Scientist: This site on 8-oxo-dGTP diphosphatase from Lactobacillales mixes oily and aromatic side chains with exposed charges. How does a 78-residue helical minibinder cover the first while accommodating the second?

The target sequence is: MKEINVVGAIMIKNNEVFCCQRPFDKTLGGLWEFPGGKIEKNETEEKALYREIVEELECEIQNLNFFERTSYVYDFGKVNLSTFTCEIVTGEPVLTEHLDAKWLPYHKLDTVDWAPADIPIVKKLMTIDDVRNGYDK

The starting binder is: QELSPEELLRAIARRLRQIYEIEKRLPRGSRAARFVREKRREYEFQLADLMEQGDPDALRRLLREVEAFVRYAREHFQ

Folding the sequences together gives this model.
Amino acid sequence: MKEINVVGAIMIKNNEVFCCQRPFDKTLGGLWEFPGGKIEKNETEEKALYREIVEELECEIQNLNFFERTSYVYDFGKVNLSTFTCEIVTGEPVLTEHLDAKWLPYHKLDTVDWAPADIPIVKKLMTIDDVRNGYDK
Amino acid sequence: QELSPEELLRAIARRLRQIYEIEKRLPRGSRAARFVREKRREYEFQLADLMEQGDPDALRRLLREVEAFVRYAREHFQ
């Protein structure tokens, strides 16, 4: 089975997460994802993430911390997604490729239709928010 | 004969893609489109959990459920 190694940015600002909608002309178009992309030859995960965020959102990120690595099997191949939490250093996100974007609080992350590969990450983020805010009874 | 776990995962993924394509042909925001999307999301969440566990019997069961839904959706929403 073909394997595809990708990185995704969990960009956090004011306890909200930046979520992007895939363009309709791409595979799984219209579904939501963390911005990022494929890791290129001789490129570290962090370098790939910095590069992809500049390309897709025209902004710079800092304070990358590894969050989670997951896998999902699509009919075209297995996607291995590595995610990092991070912050915007300068600028505002400008969508160069994505159809739409939202800043969502953790408890509202499930209000958009996530691409399957991103679902385990979303579930983990929502669980952490419950513990941190004390809403879990 | 008996599909491997990898073959099961691909078969399920193919069916989920078929459900997604049915969903996109339905009128946006319609009751039918929301129903199909809700079922697809339910199956995708189930698959995500099963991929961590690797239980072949659970994967076979999910495949049968997704296949049944594809047949149902083609019959009632196209």
């Amino acid at each position: 089975m073909k394997e595809i190694n990708v990185v995704g940015a969990i960009m956090i600002k004011n306890n909200e997460v930046f979520c992007c909608q895939r363009p309709f002309d791409k595979t799984l178009g219209g579904l939501w994802e963390f911005p990022g992309g494929k890791i290129e030859k001789n490129e570290t995960e962090e370098k790939a993430l910095y590069r992809e965020i500049v390309e897709e959102l025209e902004c710079e990120i800092q304070n990358l911390n590894f969050f989670e690595r997951t896998s999902y099997v699509y009919d075209f191949g297995k996607v291995n997604l590595s995610t990092f939490t991070c912050e915007i250093v300068t600028g505002e996100p400008v969508l160069t490729e994505h159809l739409d974007a939202k800043w969502l609080p953790y408890h509202k992350l499930d209000t958009v239709d996530w691409a399957p590969a991103d679902i385990p990450i979303v579930k983990k983020l929502m669980t952490i928010d419950d513990v941190r805010n004390g809403y879990d009874k | 004969q008996e599909l491997s776990p990898e073959e099961l995962l691909r078969a399920i993924a193919r069916r989920l893609r078929q459900i997604y394509e049915i969903e996109k042909r339905l009128p946006r925001g319609s009751r039918a489109a929301r129903f199909v999307r809700e079922k697809r999301r339910e199956y995708e969440f189930q698959l995500a959990d099963l991929m961590e566990q690797g239980d072949p019997d659970a994967l076979r069961r999910l495949l049968r459920e997704v296949e049944a839904f594809v047949r149902y959706a083609r019959e009632h929403f196209q």

Colleague: Its first helix lies along target V73 to D75 and reaches L28 and L31, while its second faces D113, P116, I119 and K123. All structures and binding effects here are computed, not measured. Each step makes replacements in the binder's parent sequence, the best so far.

Scientist: In helix 1, L16 grazes target Y72 and R17 forms a salt bridge with target D75. Do L16D and R17H together enhance binding?

Colleague: No, predicted binding is reduced, and the model cannot place the binder reliably. A carboxylate near an aromatic ring or the loss of the bridge could be responsible.

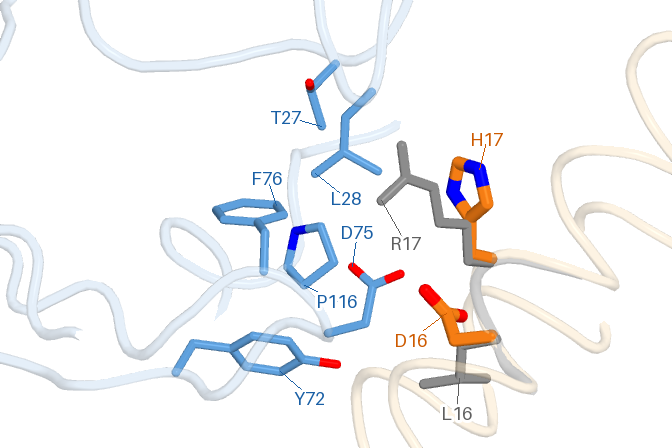
L16D and R17H overlaid on the parent's pose near target Y72 and D75, with old side chains gray, new ones orange and target residues blue. Dashes in these pictures mark polar contacts in a single prediction; the description keeps to bonds found in a majority of the models.

Scientist: E6, early in helix 1, rests against target M1. Is the interaction likely to be reinforced by E6Y?

Colleague: No, it is predicted to be undermined. No dependable pose emerges, so the contacts offer no explanation.

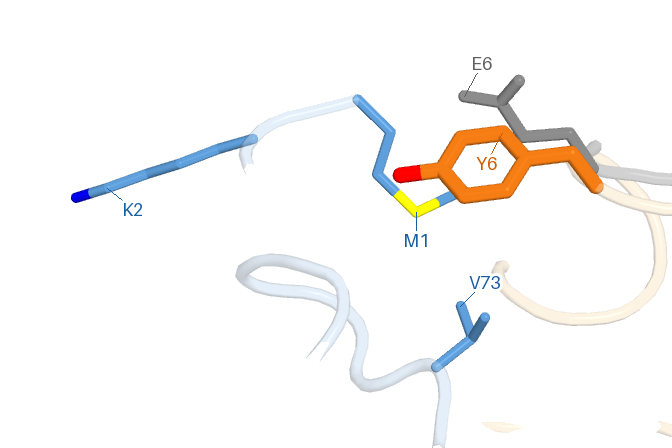
E6Y overlaid on the parent's pose near target M1, K2 and V73.

Scientist: F45 in helix 2 lies against target I119 and K123. Is binding gained or reduced with F45I?

Colleague: Neither; it's predicted to be about the same, so the parent stays. Isoleucine only brushes those residues, but binder A13 and A48 pick up target V73 and Y72, which may compensate.

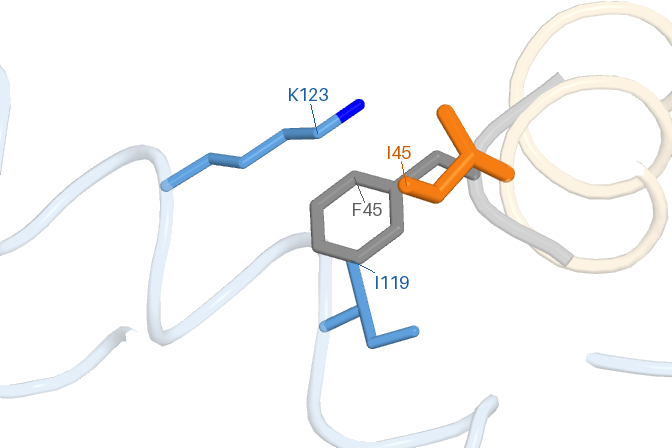
F45I beside target I119 and K123.

Scientist: Back in helix 1, R17 bridges to target D75, while Y20 touches target L28 and L31 and hydrogen-bonds to the G29 backbone. Does the R17N and Y20F variant enhance binding?

Colleague: Yes, predicted binding is greatly enhanced, and this becomes the parent sequence. N17 hydrogen-bonds to D75, and F20 keeps both leucines without the bond to G29. A short polar group and a plain ring may fit more comfortably, though neither can be credited alone.

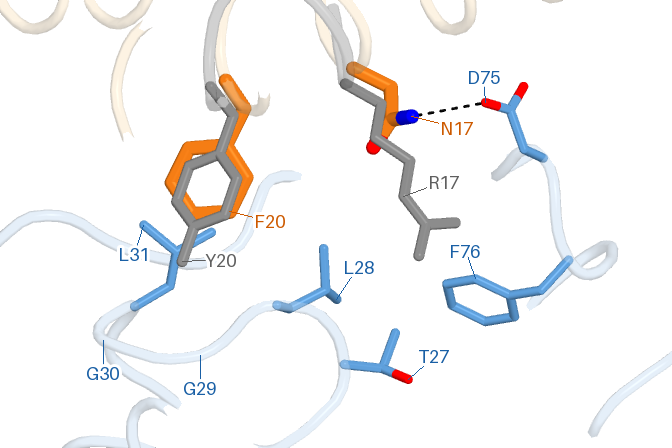
R17N and Y20F near target L28, G29, L31 and D75.

Scientist: A13 in helix 1 now sits against target Y72. Is A13I likely to reinforce the interaction?

Colleague: No, it is expected to undermine it severely. Isoleucine touches target V73 as well as Y72, but its branched side chain may crowd a spot where the helix needs to lie close.

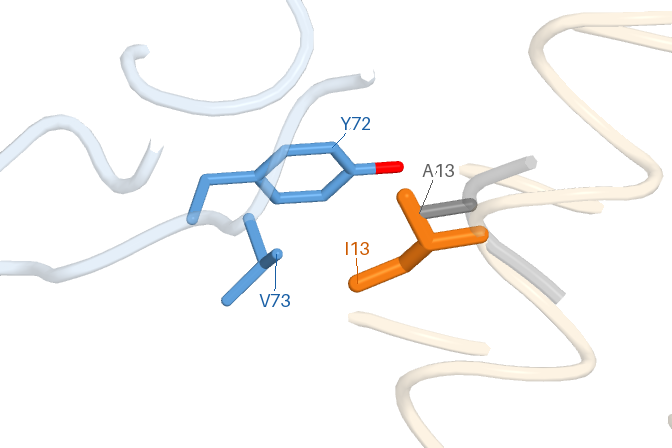
A13I beside target Y72 and V73.

Scientist: In helix 2, E44 touches target P116 and I119 near the like-charged D113, and D49 pairs with target K123. Is binding gained or reduced with E44I plus D49E?

Colleague: Greatly reduced, in the prediction, with no trustworthy pose. Isoleucine removes a possible repulsion and glutamate keeps the charge, so shape may be the trouble, at either position.

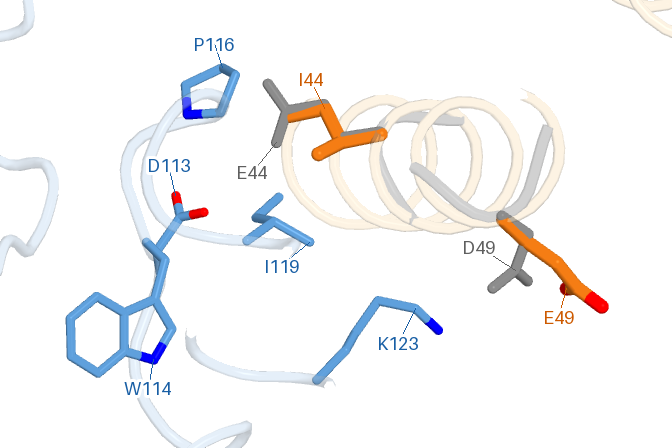
E44I and D49E overlaid on the parent's pose near target D113, P116, I119 and K123.

Scientist: M51, further along helix 2, skims target S71 and Y72. Does M51F enhance binding?

Colleague: No, it reduces predicted binding. Phenylalanine finds no lasting contact, perhaps because a rigid ring cannot adapt to this edge as methionine can.

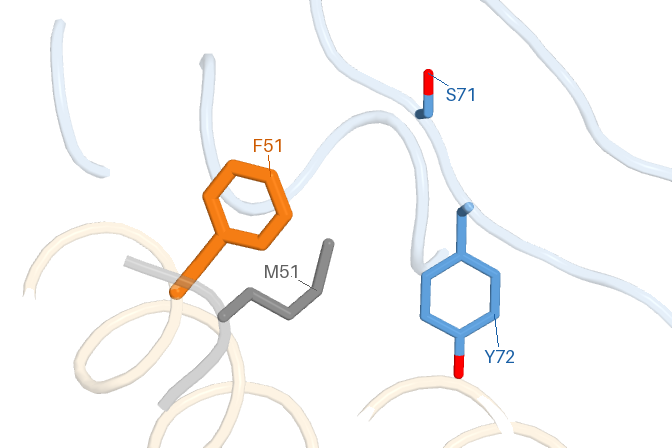
M51F near target S71 and Y72.

Scientist: R37 in helix 2 leans on target D113. Is R37M likely to reinforce the interaction?

Colleague: No, the model has it undermined. Methionine hardly reaches D113, and a nonpolar group may be a poor neighbour for that carboxylate.

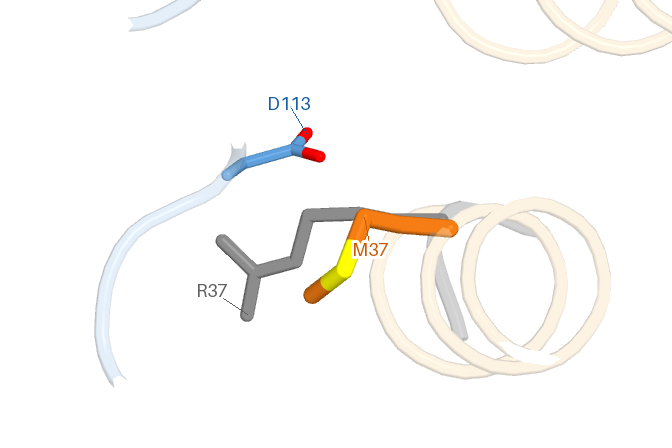
R37M beside target D113.

Scientist: One turn along, R40 forms a salt bridge with target D113. Is binding gained or reduced with R40D?

Colleague: Predicted binding is sharply reduced, and the binder's placement becomes uncertain. The likely reason is that an attractive pair gives way to two acids facing each other.

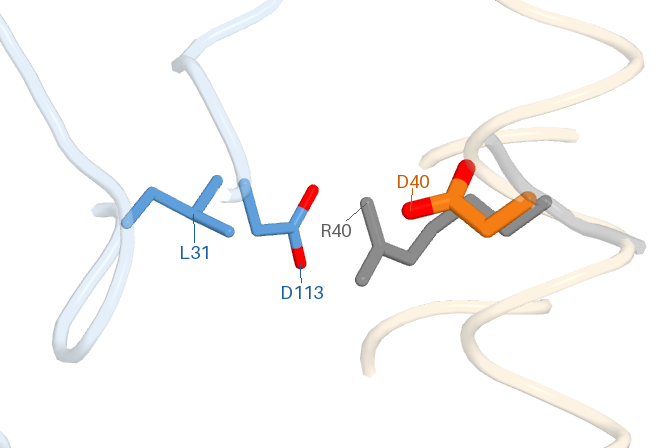
R40D overlaid on the parent's pose near target L31 and D113.

Scientist: R10 in helix 1 rests on target V73. Does R10E enhance binding?

Colleague: Yes, it enhances predicted binding and joins the parent sequence. Glutamate rests on V73 too, so the contacts don't explain the gain. It might relieve repulsion in an arginine-rich helix.

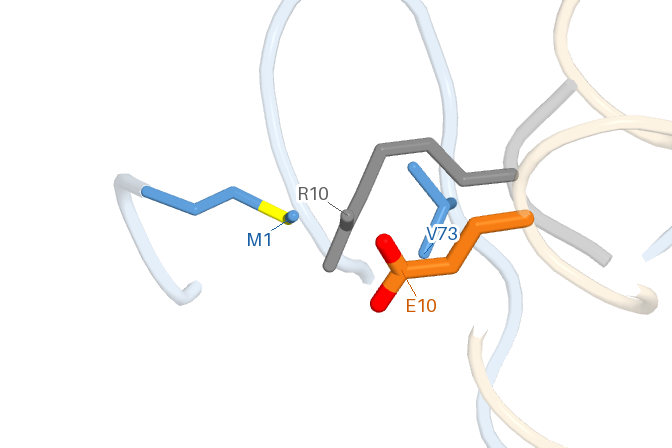
R10E near target M1 and V73.

Scientist: Nearby, R14 makes glancing contact with target M1 and V73. Is R14Q likely to reinforce the interaction?

Colleague: No, it is likely left as is, and we keep the parent. Glutamine has no consistent target contact in the model, suggesting that the arginine contributes little.

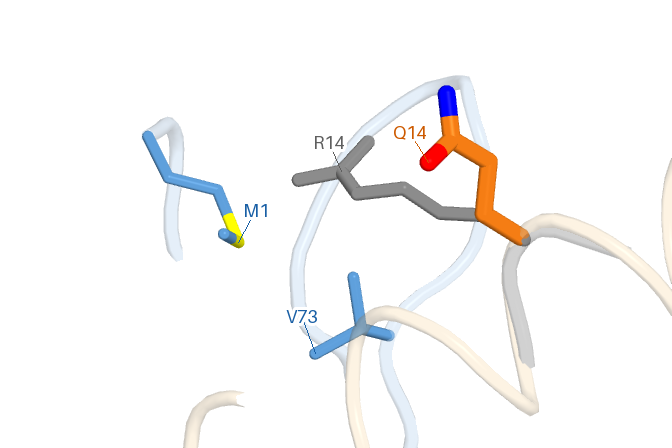
R14Q near target M1 and V73.

Scientist: In helix 2, V36 has no regular contact with the target, while F45 meets target I119 and K123. Is binding gained or reduced with V36I and F45W?

Colleague: Gained, by prediction, and both enter the parent sequence. I36 remains off the interface, whereas W45 extends to target D110 and V122 as well. Binder N17 also gains a hydrogen bond to the target V73 backbone. The broader ring is a plausible cause, but I36 could help by supporting the fold.

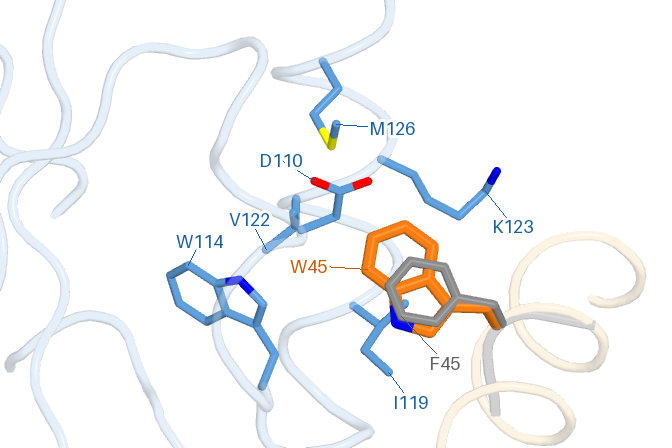
F45W among target D110, I119, V122 and K123.

Scientist: R28, in the binder's loop, touches target F24, and R37 leans on target D113. Does the R28K and R37W variant enhance binding?

Colleague: No, modelled binding is reduced. K28 only grazes F24. W37 hydrogen-bonds to D113, but binder R41 loses its salt bridge there and its bond to the target V112 backbone. Those losses may outweigh the new bond, though the blame can't be divided between the replacements.

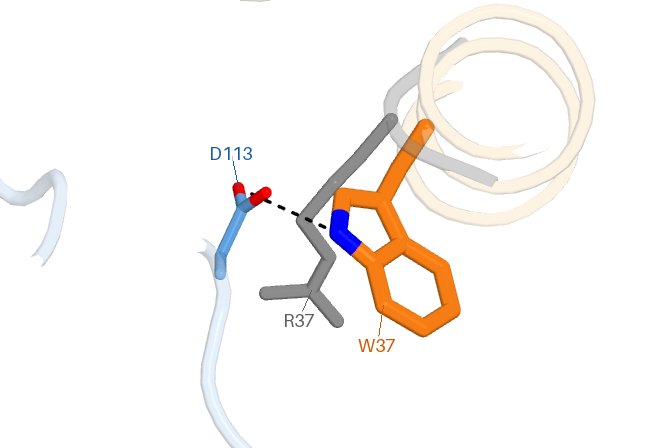
R37W beside target D113.

Scientist: A48 in helix 2 nestles against target I119 and K123. Is A48H likely to reinforce the interaction?

Colleague: No, it is predicted to be undermined. Histidine adds target P120, but binder E44 loses target P116 and binder L47 loses target Y72. The extra bulk may prop the helix away.

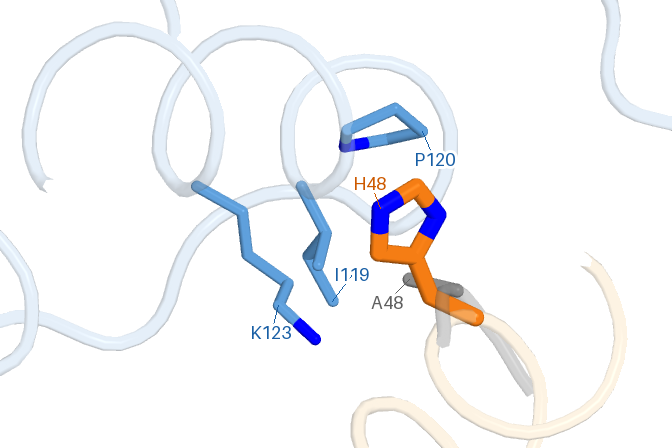
A48H beside target I119, P120 and K123.

Scientist: Returning to A13, against target Y72, is binding gained or reduced with A13W?

Colleague: Reduced, the prediction says. Tryptophan reaches target Y72 and V73, but binder E10, L47 and A48 lose contacts, even as N17 and E44 gain some. Like isoleucine, it seems to want more room than this spot offers.

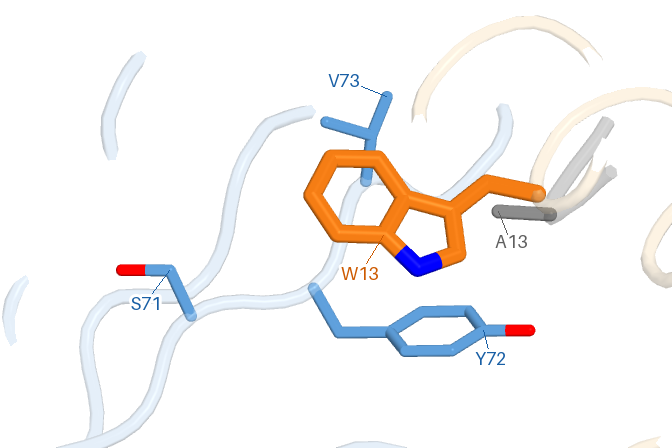
A13W near target S71, Y72 and V73.

Scientist: R37 still leans on target D113. Does R37E enhance binding?

Colleague: No, predicted binding is essentially unaltered, although glutamate puts a like charge near D113. The parent stays. Since the methionine and tryptophan variants fare worse, this position may prefer a water-loving side chain of either charge.

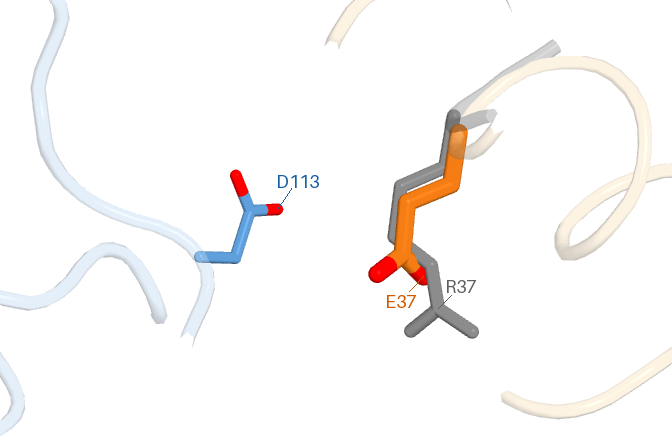
R37E beside target D113.

Scientist: R40 bridges to target D113, and A48 touches target I119 and K123. Is the interaction likely to be reinforced by R40Y with A48I?

Colleague: No, it is expected to be badly undermined. Y40 gives up the bridge and lies against target L31, while I48 meets target Y72, I119 and P120. Binder N17 loses its bond to the target backbone. Both the missing charge and crowding at 48 would fit earlier steps, so either may contribute.

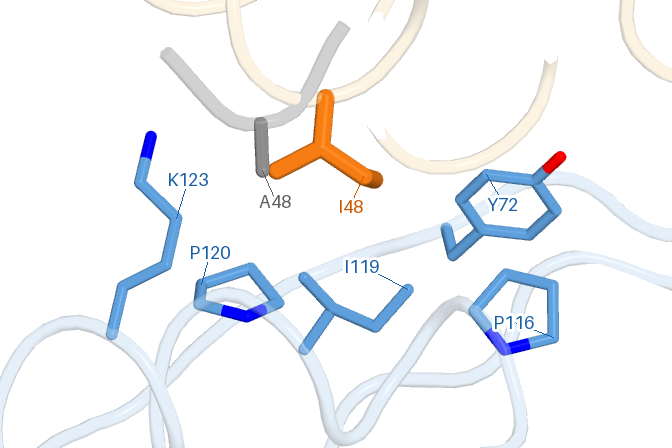
A48I among target Y72, I119, P120 and K123.

Scientist: R14 only brushes target M1 and V73. Is binding gained or reduced with R14Y?

Colleague: Neither; the prediction is about unchanged, and it isn't kept. Tyrosine makes no persistent contact, and binder N17's bond to the target V73 backbone disappears without evident cost. As with glutamine, position 14 looks peripheral.

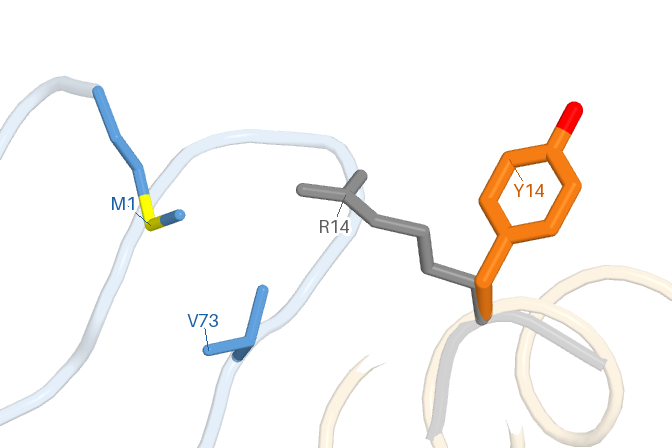
R14Y near target M1 and V73.

Scientist: Which design comes out best overall?

Colleague: The one carrying R10E, R17N, Y20F, V36I and F45W. Its modelled interface is confident, and it is predicted to bind far better than the start.

Its sequence is: QELSPEELLEAIARRLNQIFEIEKRLPRGSRAARFIREKRREYEWQLADLMEQGDPDALRRLLREVEAFVRYAREHFQ

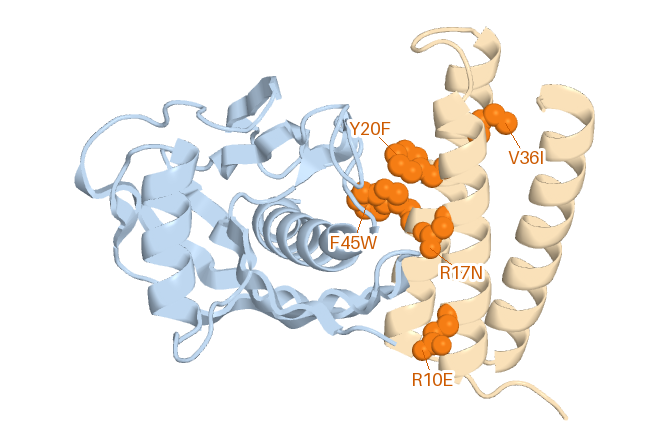
The final complex, with the target pale blue, the binder pale orange and side chains that differ from the start as orange spheres.

Scientist: So what does this target want from a binder?

Colleague: On helix 1, the predictions favor a short hydrogen-bonding residue at 17 for target D75, together with a plain aromatic ring at 20 for target L28 and L31, and glutamate over arginine at 10. On helix 2, they favor tryptophan at 45 across target I119, V122 and K123, seen alongside isoleucine at 36. Arginines at 40 and 41 pair with target D113, with the firmer evidence for 40, and D49 pairs with target K123.

They also favor keeping binder positions 13 and 48 small and 37 polar, while 14 is tolerant. Avoid an acid at 40, aromatic replacements at 6 and 51, and bulk that adds a local contact at the expense of the rest of the interface.